The starting design was a 78-residue minibinder directed at a HIRAN domain-containing protein from unclassified Caudoviricetes.

Target sequence: MYRDVKENDPVILEWEKTNRMDGCAHKVFVYDPINERGTHVGYVDRNQAARIVSELAKYKYTEKTHRIVGKITRNNPGKYNEIEILGLISTTESEQHLKDYYRRK

Starting design: LVLVRRWRLRAYPSRRAAAAGGGGEEIHVPAAVYLPAIQEIVEELRREGDPANERAIRKFERVVRQLEAIVRERERRQ

Predicted starting complex, target first:
Amino acid sequence: MYRDVKENDPVILEWEKTNRMDGCAHKVFVYDPINERGTHVGYVDRNQAARIVSELAKYKYTEKTHRIVGKITRNNPGKYNEIEILGLISTTESEQHLKDYYRRK
Amino acid sequence: LVLVRRWRLRAYPSRRAAAAGGGGEEIHVPAAVYLPAIQEIVEELRREGDPANERAIRKFERVVRQLEAIVRERERRQ
């Protein structure tokens, strides 16, 4: 997450269900609202990604694709090459919008 | 009502994704899908009440206006 990632950039997290090494893996995309485009920049910490999946199971959405939206809160390129994200999840209406998105691809 | 959960997450680059704008996977996310979520981010930042959030709030309010304009334009063309 280098010079293309800035504090307060909007992001989308996407569950990569096809990842055979980690079935809970979540991609991080930086969102460009003008062009309606997300660009893949990295992955959520493995342990936190597993917790996201566990929390989603409580809401019976585990059989469907979901996305968490959020923003970059800090860019730490010199230490661990990590970013911090404030993520927010909507369990009903946002999930419907994500289903519509997949249908259009 | 939609349940909103807040998470403070760490993320790490991958070499495949970390190429400076040239190699990363791209996805299309319609403005109508993202707009409600970014409005919630602004509300959450205001709820925190931290003066340090003012710049972020202003930045995201500009993004909200951009997304609203995109959605309005698409509705007119329909």

The binder's two strands formed backbone hydrogen bonds with the target. The first laid L9 against target V44, Q48 and I52, and the second laid I27 against target F29. Binder helix 2 covered target I12, Y31 and V69, while helix 3 reached target P33, I34 and K71. All structures and binding changes described here are computational predictions, not experimental observations. Each variant carried substitutions in the binder and was compared with its parent, the best design up to that point.

## Variant 1

V4L with H28P was predicted to strengthen binding. The longer leucine reached target Y59 and I89, where valine had rested on L88. Proline gave up the histidine's hydrogen bond to the backbone of target E36, so that bond was apparently dispensable. Neither substitution was tested alone, and both were carried forward.

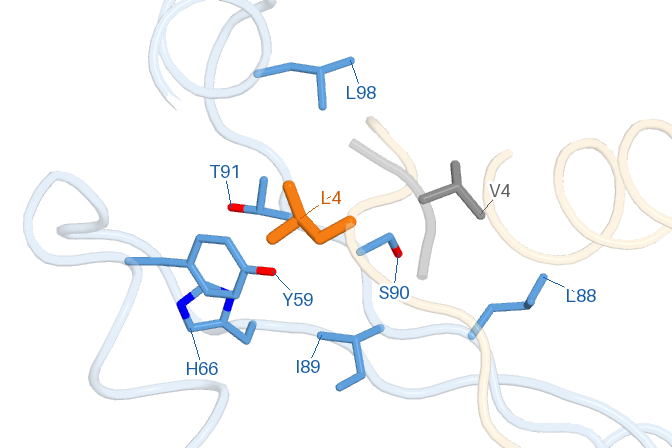
V4L near target Y59, L88 and I89, with the old side chain gray, the new one orange and target residues blue. These views use one predicted model apiece and draw its polar contacts as dashes; a bond that most other predictions lack is treated as absent in the text.

## Variant 2

Y12R, A31P, I41H and Q66E together were expected to reduce affinity greatly. Arginine kept the backbone bond to target Y43 but lost the tyrosine's packing against D45, Y80 and E82. Proline, which has no amide hydrogen, lost a backbone bond to target E36, and histidine left the nonpolar contacts that isoleucine had made with target V69 and L88. Any of these losses could have contributed.

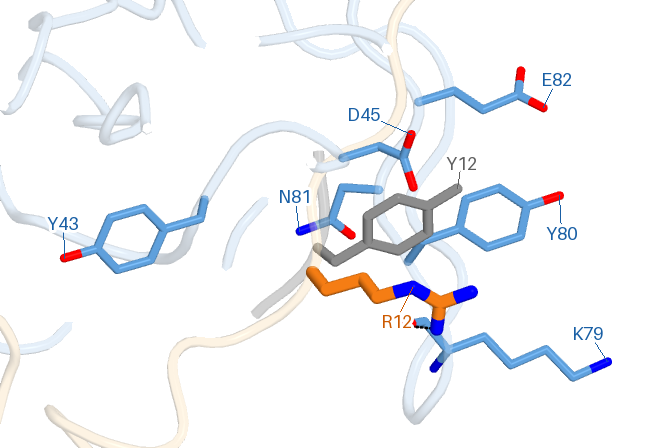
Y12R beside target Y43, D45, Y80 and E82.

## Variant 3

The combination R5P, W7R, E26Q and Y34M was predicted to enhance affinity. Tryptophan had lain against target E55, whereas arginine formed a salt bridge with it despite the nearby positive charge of target R51. The position's backbone partner also shifted from target G87 to I85, suggesting that the strand had settled differently.

Glutamine added a hydrogen bond to target T39, flexible methionine retained the nonpolar contacts with target I12, Y31 and V69, and proline made only marginal contact. The gain could not be assigned to one substitution, and all four entered the new parent.

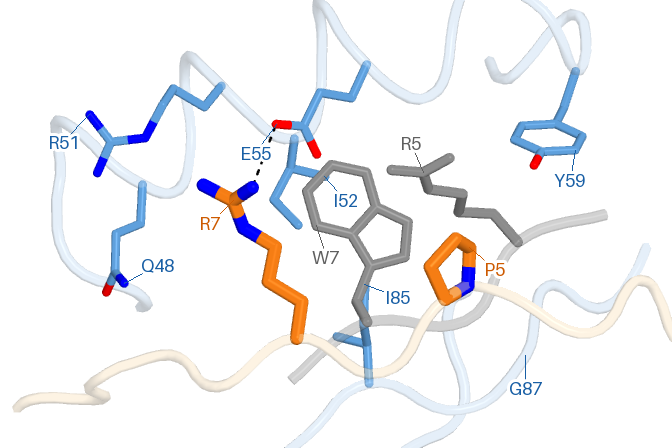
W7R and R5P with target R51, E55, Y59, I85 and G87.

## Variant 4

Much weaker binding was predicted for R10F, I38K, F60A and L67G. Phenylalanine could not make the arginine's hydrogen bond to target Y80. The two truncations in helix 3 removed their packing against target P10, K71, L86, Y31 and P33, and glycine may also have destabilized the helix.

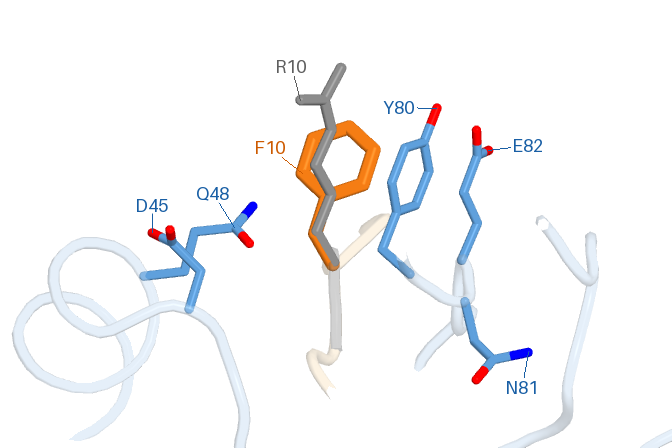
R10F near target D45, Q48, Y80 and E82.

## Variant 5

L4F with M34I was expected to reduce affinity. In the parent, L4 nestled among target L56, Y59 and residues I85 to L88, with a backbone bond to L86. Phenylalanine touched only target G87, perhaps because its rigid ring did not fit. Isoleucine, meanwhile, lost the methionine's contact with target V69.

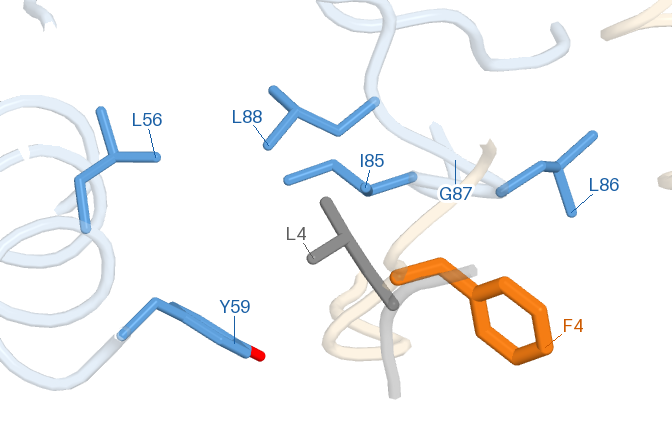
L4F among target L56, Y59 and I85 to L88.

## Variant 6

V2S and L4K left predicted binding essentially unchanged. Both positions lost their packing and backbone bonds, but binder L1 now paired with target L88, and binder L3 met target L56. The terminal loop appeared able to compensate by rearranging. The parent was retained.

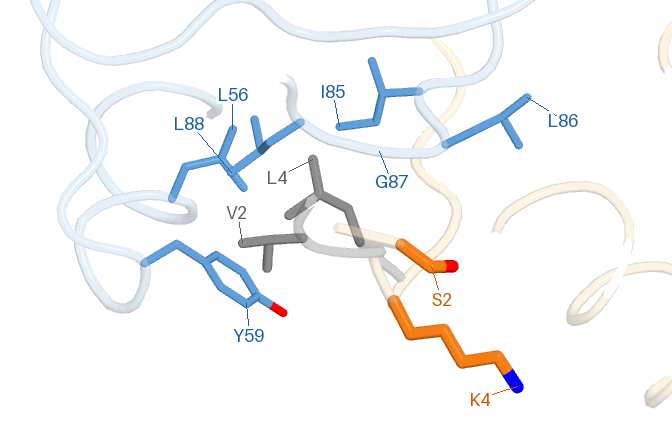
L4K and V2S near target L56, Y59, L86 and L88.

## Variant 7

R7L, L9Q, Q26E and M34Y were predicted to weaken binding sharply. Leucine lost the salt bridge to target E55, and glutamate exchanged a hydrogen bond to target T39 for a salt bridge with R37. Tyrosine lost contact with target Y31. Glutamine kept the contacts of L9 but placed a polar amide among target V44, I52, I83 and I85, where shedding its water was probably costly.

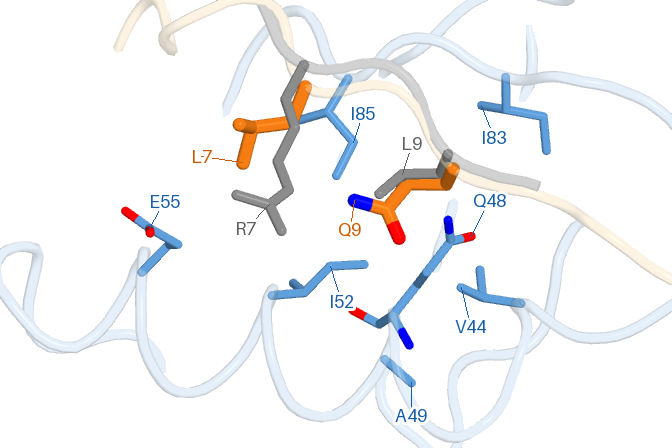
L9Q and R7L with target V44, I52, E55, I83 and I85.

## Variant 8

Lower affinity was expected from L9V, Y12V, A17Y and F60A. The shorter V9 no longer reached target I52, V12 lost target D45 and Y80, and A60 made no lasting contact. The new tyrosine found no stable partner to offset these losses.

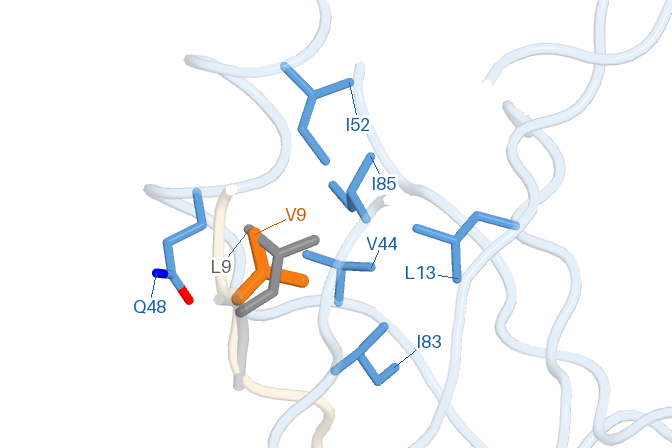
L9V among target V44, Q48, I52, I83 and I85.

## Variant 9

L1Q, A32F, M34L and F60H brought a large drop in predicted affinity. Leucine kept the methionine's partners, and F32 gained contacts around target S94. However, histidine left target P10, K71 and L86 for N8, and binder L4 lost its backbone bond to target L86. The new contacts apparently did not make up for those disturbed.

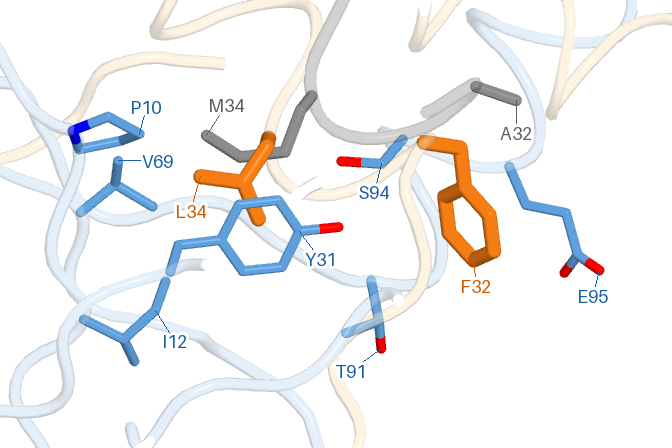
M34L and A32F with target I12, Y31, V69, T91, S94 and E95.

## Variant 10

R8K, I38Y, A56E and F60L were predicted to weaken binding. Lysine lost the arginine's salt bridge to target E82, and leucine lost target P10 and L86, although Y38 now touched both. E56 paired with target K71 but also approached the negatively charged target E84, whose salt bridge with binder R6 disappeared. A new charge must suit all its neighbors.

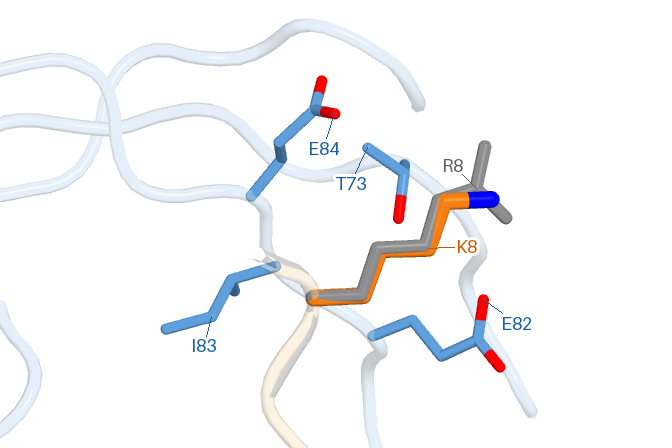
R8K near target T73, E82 and E84.

## Variant 11

No appreciable change in affinity was expected from R6K and V33T. Lysine gave up the salt bridge to target E84 but also escaped the positive charge of target K71, while threonine gained hydrogen bonds to target H97. These effects may have cancelled, and neither substitution was kept.

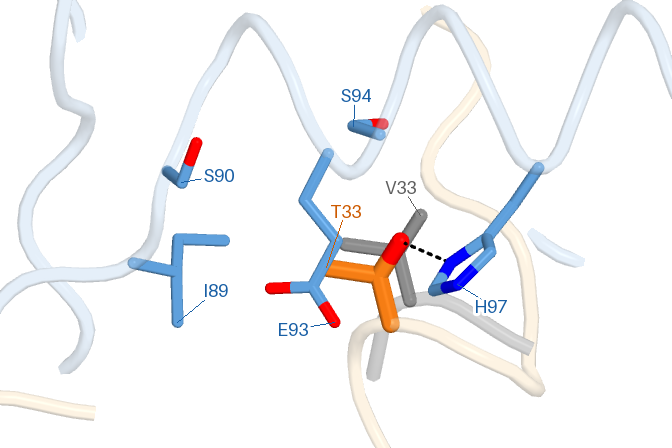
V33T beside target I89, S94 and H97.

## Variant 12

L9Q with M34Y was expected to reduce affinity. Glutamine lost contact with target V44 and I85, and tyrosine with target Y31 and V69. The same pair had been part of variant 7, whose larger decline suggested an additional cost from R7L, Q26E or both.

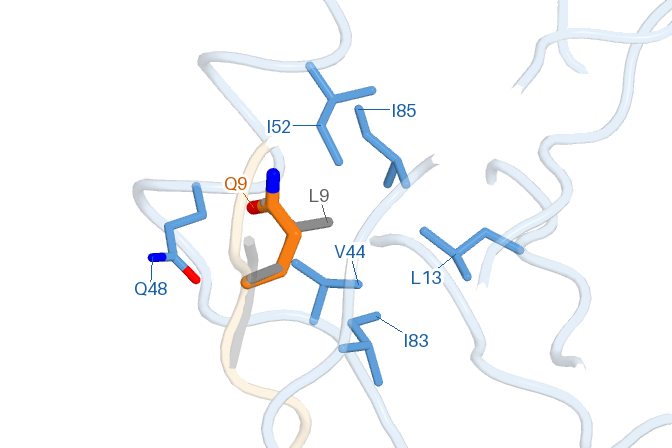
L9Q among target V44, Q48, I52, I83 and I85.

## Variant 13

Weaker binding was predicted for Q26K, A37L, R55V and I70W. Leucine added packing around target V69 and L88, and tryptophan hydrogen-bonded to the target backbone at P33 and I34. Lysine, however, lost the bond to target T39 and brought a positive charge beside R37, while binder L4 lost target L56. These mixed changes did not identify a cause.

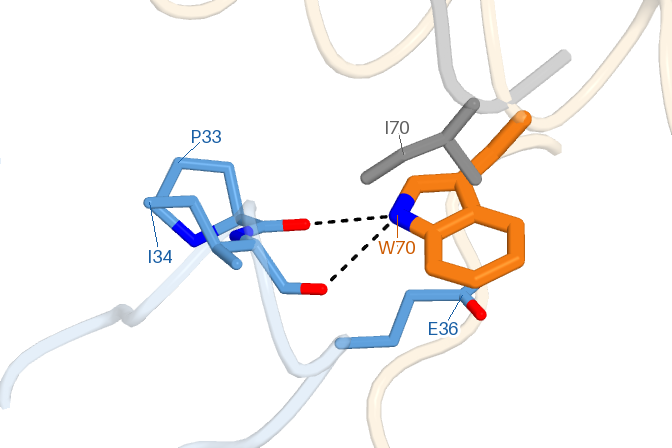
I70W beside target P33, I34 and E36.

## Variant 14

A11L, R15D, L67I and E75S were expected to lower affinity. L11 gained packing against target V28, Y43 and I83, but nearby binder residues Y12 and S14 lost contacts, possibly displaced by its bulk. Isoleucine only grazed target Y31 and P33, and serine did not reach target Y102.

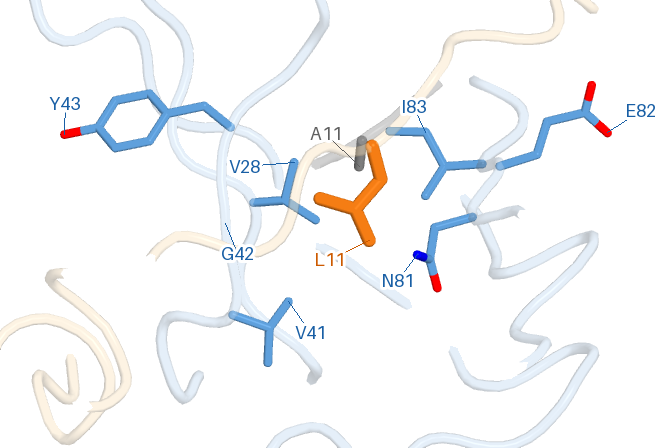
A11L among target V28, G42, Y43, N81 and I83.

## Variant 15

V2R, L9A, Q26E and R65A were predicted to weaken binding. Positions 2 and 65 showed no change in contacts, which pointed toward the other substitutions. Alanine was too short to reach target V44, I52 and I85, and glutamate lost the hydrogen bond to target T39. Binder R8 and R10 also lost backbone bonds to target Q48.

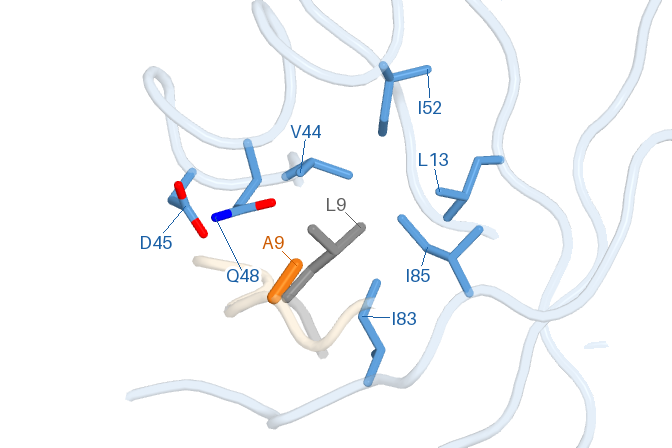
L9A among target V44, Q48, I52, I83 and I85.

## Variant 16

A steep loss of affinity was predicted for R6Y, Y12F, A18M and A56I. Y6 lacked the salt bridge to target E84, and F12, without the tyrosine hydroxyl, touched target E82 instead of Y80. M18 and I56 made only glancing contacts, and the terminal loop lost its backbone bond to target L88.

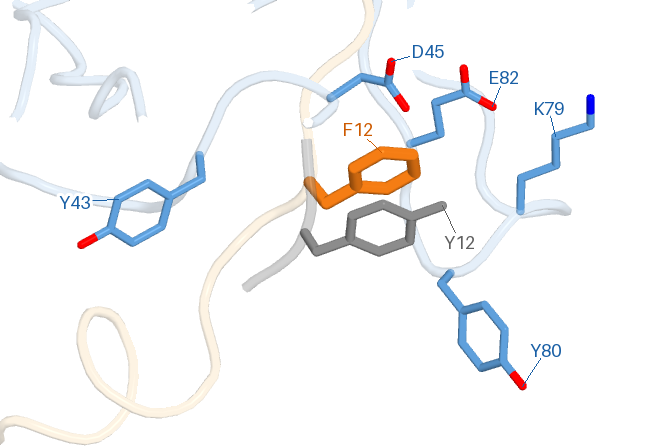
Y12F beside target Y43, D45, Y80 and E82.

## Variant 17

With A18V and E25Y, predicted binding stayed about the same. Valine made closer contact with target Y2. Tyrosine replaced the salt bridge to target K27 with a hydrogen bond, lay against target H40 and removed a negative charge near target E14. The exchange appeared even, and the parent was retained.

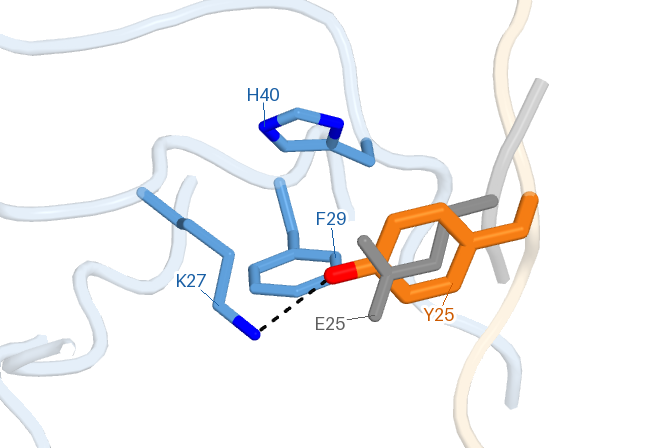
E25Y with target K27, F29 and H40.

## The final design and the target's preferences

Variant 3 was the best design overall. It carried V4L, R5P, W7R, E26Q, H28P and Y34M, and was predicted to bind far more strongly than the starting design, with a confidently modelled interface.

Final design: LVLLPRRRLRAYPSRRAAAAGGGGEQIPVPAAVMLPAIQEIVEELRREGDPANERAIRKFERVVRQLEAIVRERERRQ

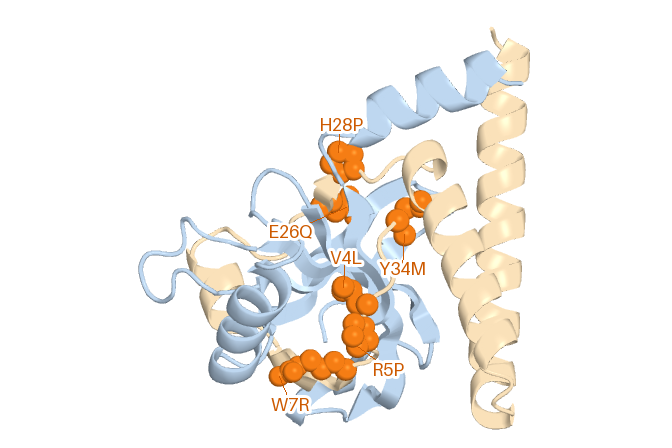
The final complex, with the target pale blue, the binder pale orange and side chains that differ from the start as orange spheres.

The predictions favored a binder whose strands paired with the target backbone and whose side chains matched each local surface. Because substitutions always came in groups, the preferences at single positions remain inferences. On the first strand, leucine suited position 9, facing the nonpolar cluster of target V44, I52, I83 and I85, and tyrosine suited position 12, against target D45 and Y80. Binder arginines 6, 7 and 8 complemented target E84, E55 and E82, although lysine was tolerated at 6, and binder R10 hydrogen-bonded to target Y80.

Elsewhere, the favored design used Q26 to bond to target T39 and M34 to cover target I12, Y31 and V69. Its large nonpolar F60 and L67 held helix 3 against target P10, L86, Y31 and P33. Binder positions 2, 18, 25 and 33 appeared more forgiving, and position 4 accepted lysine as well as leucine when the loop rearranged.

The predictions argued against a smaller or polar residue at binder position 9, against replacing binder Y12, M34, F60 or L67, and against adding bulk at the expense of existing packing and hydrogen bonds.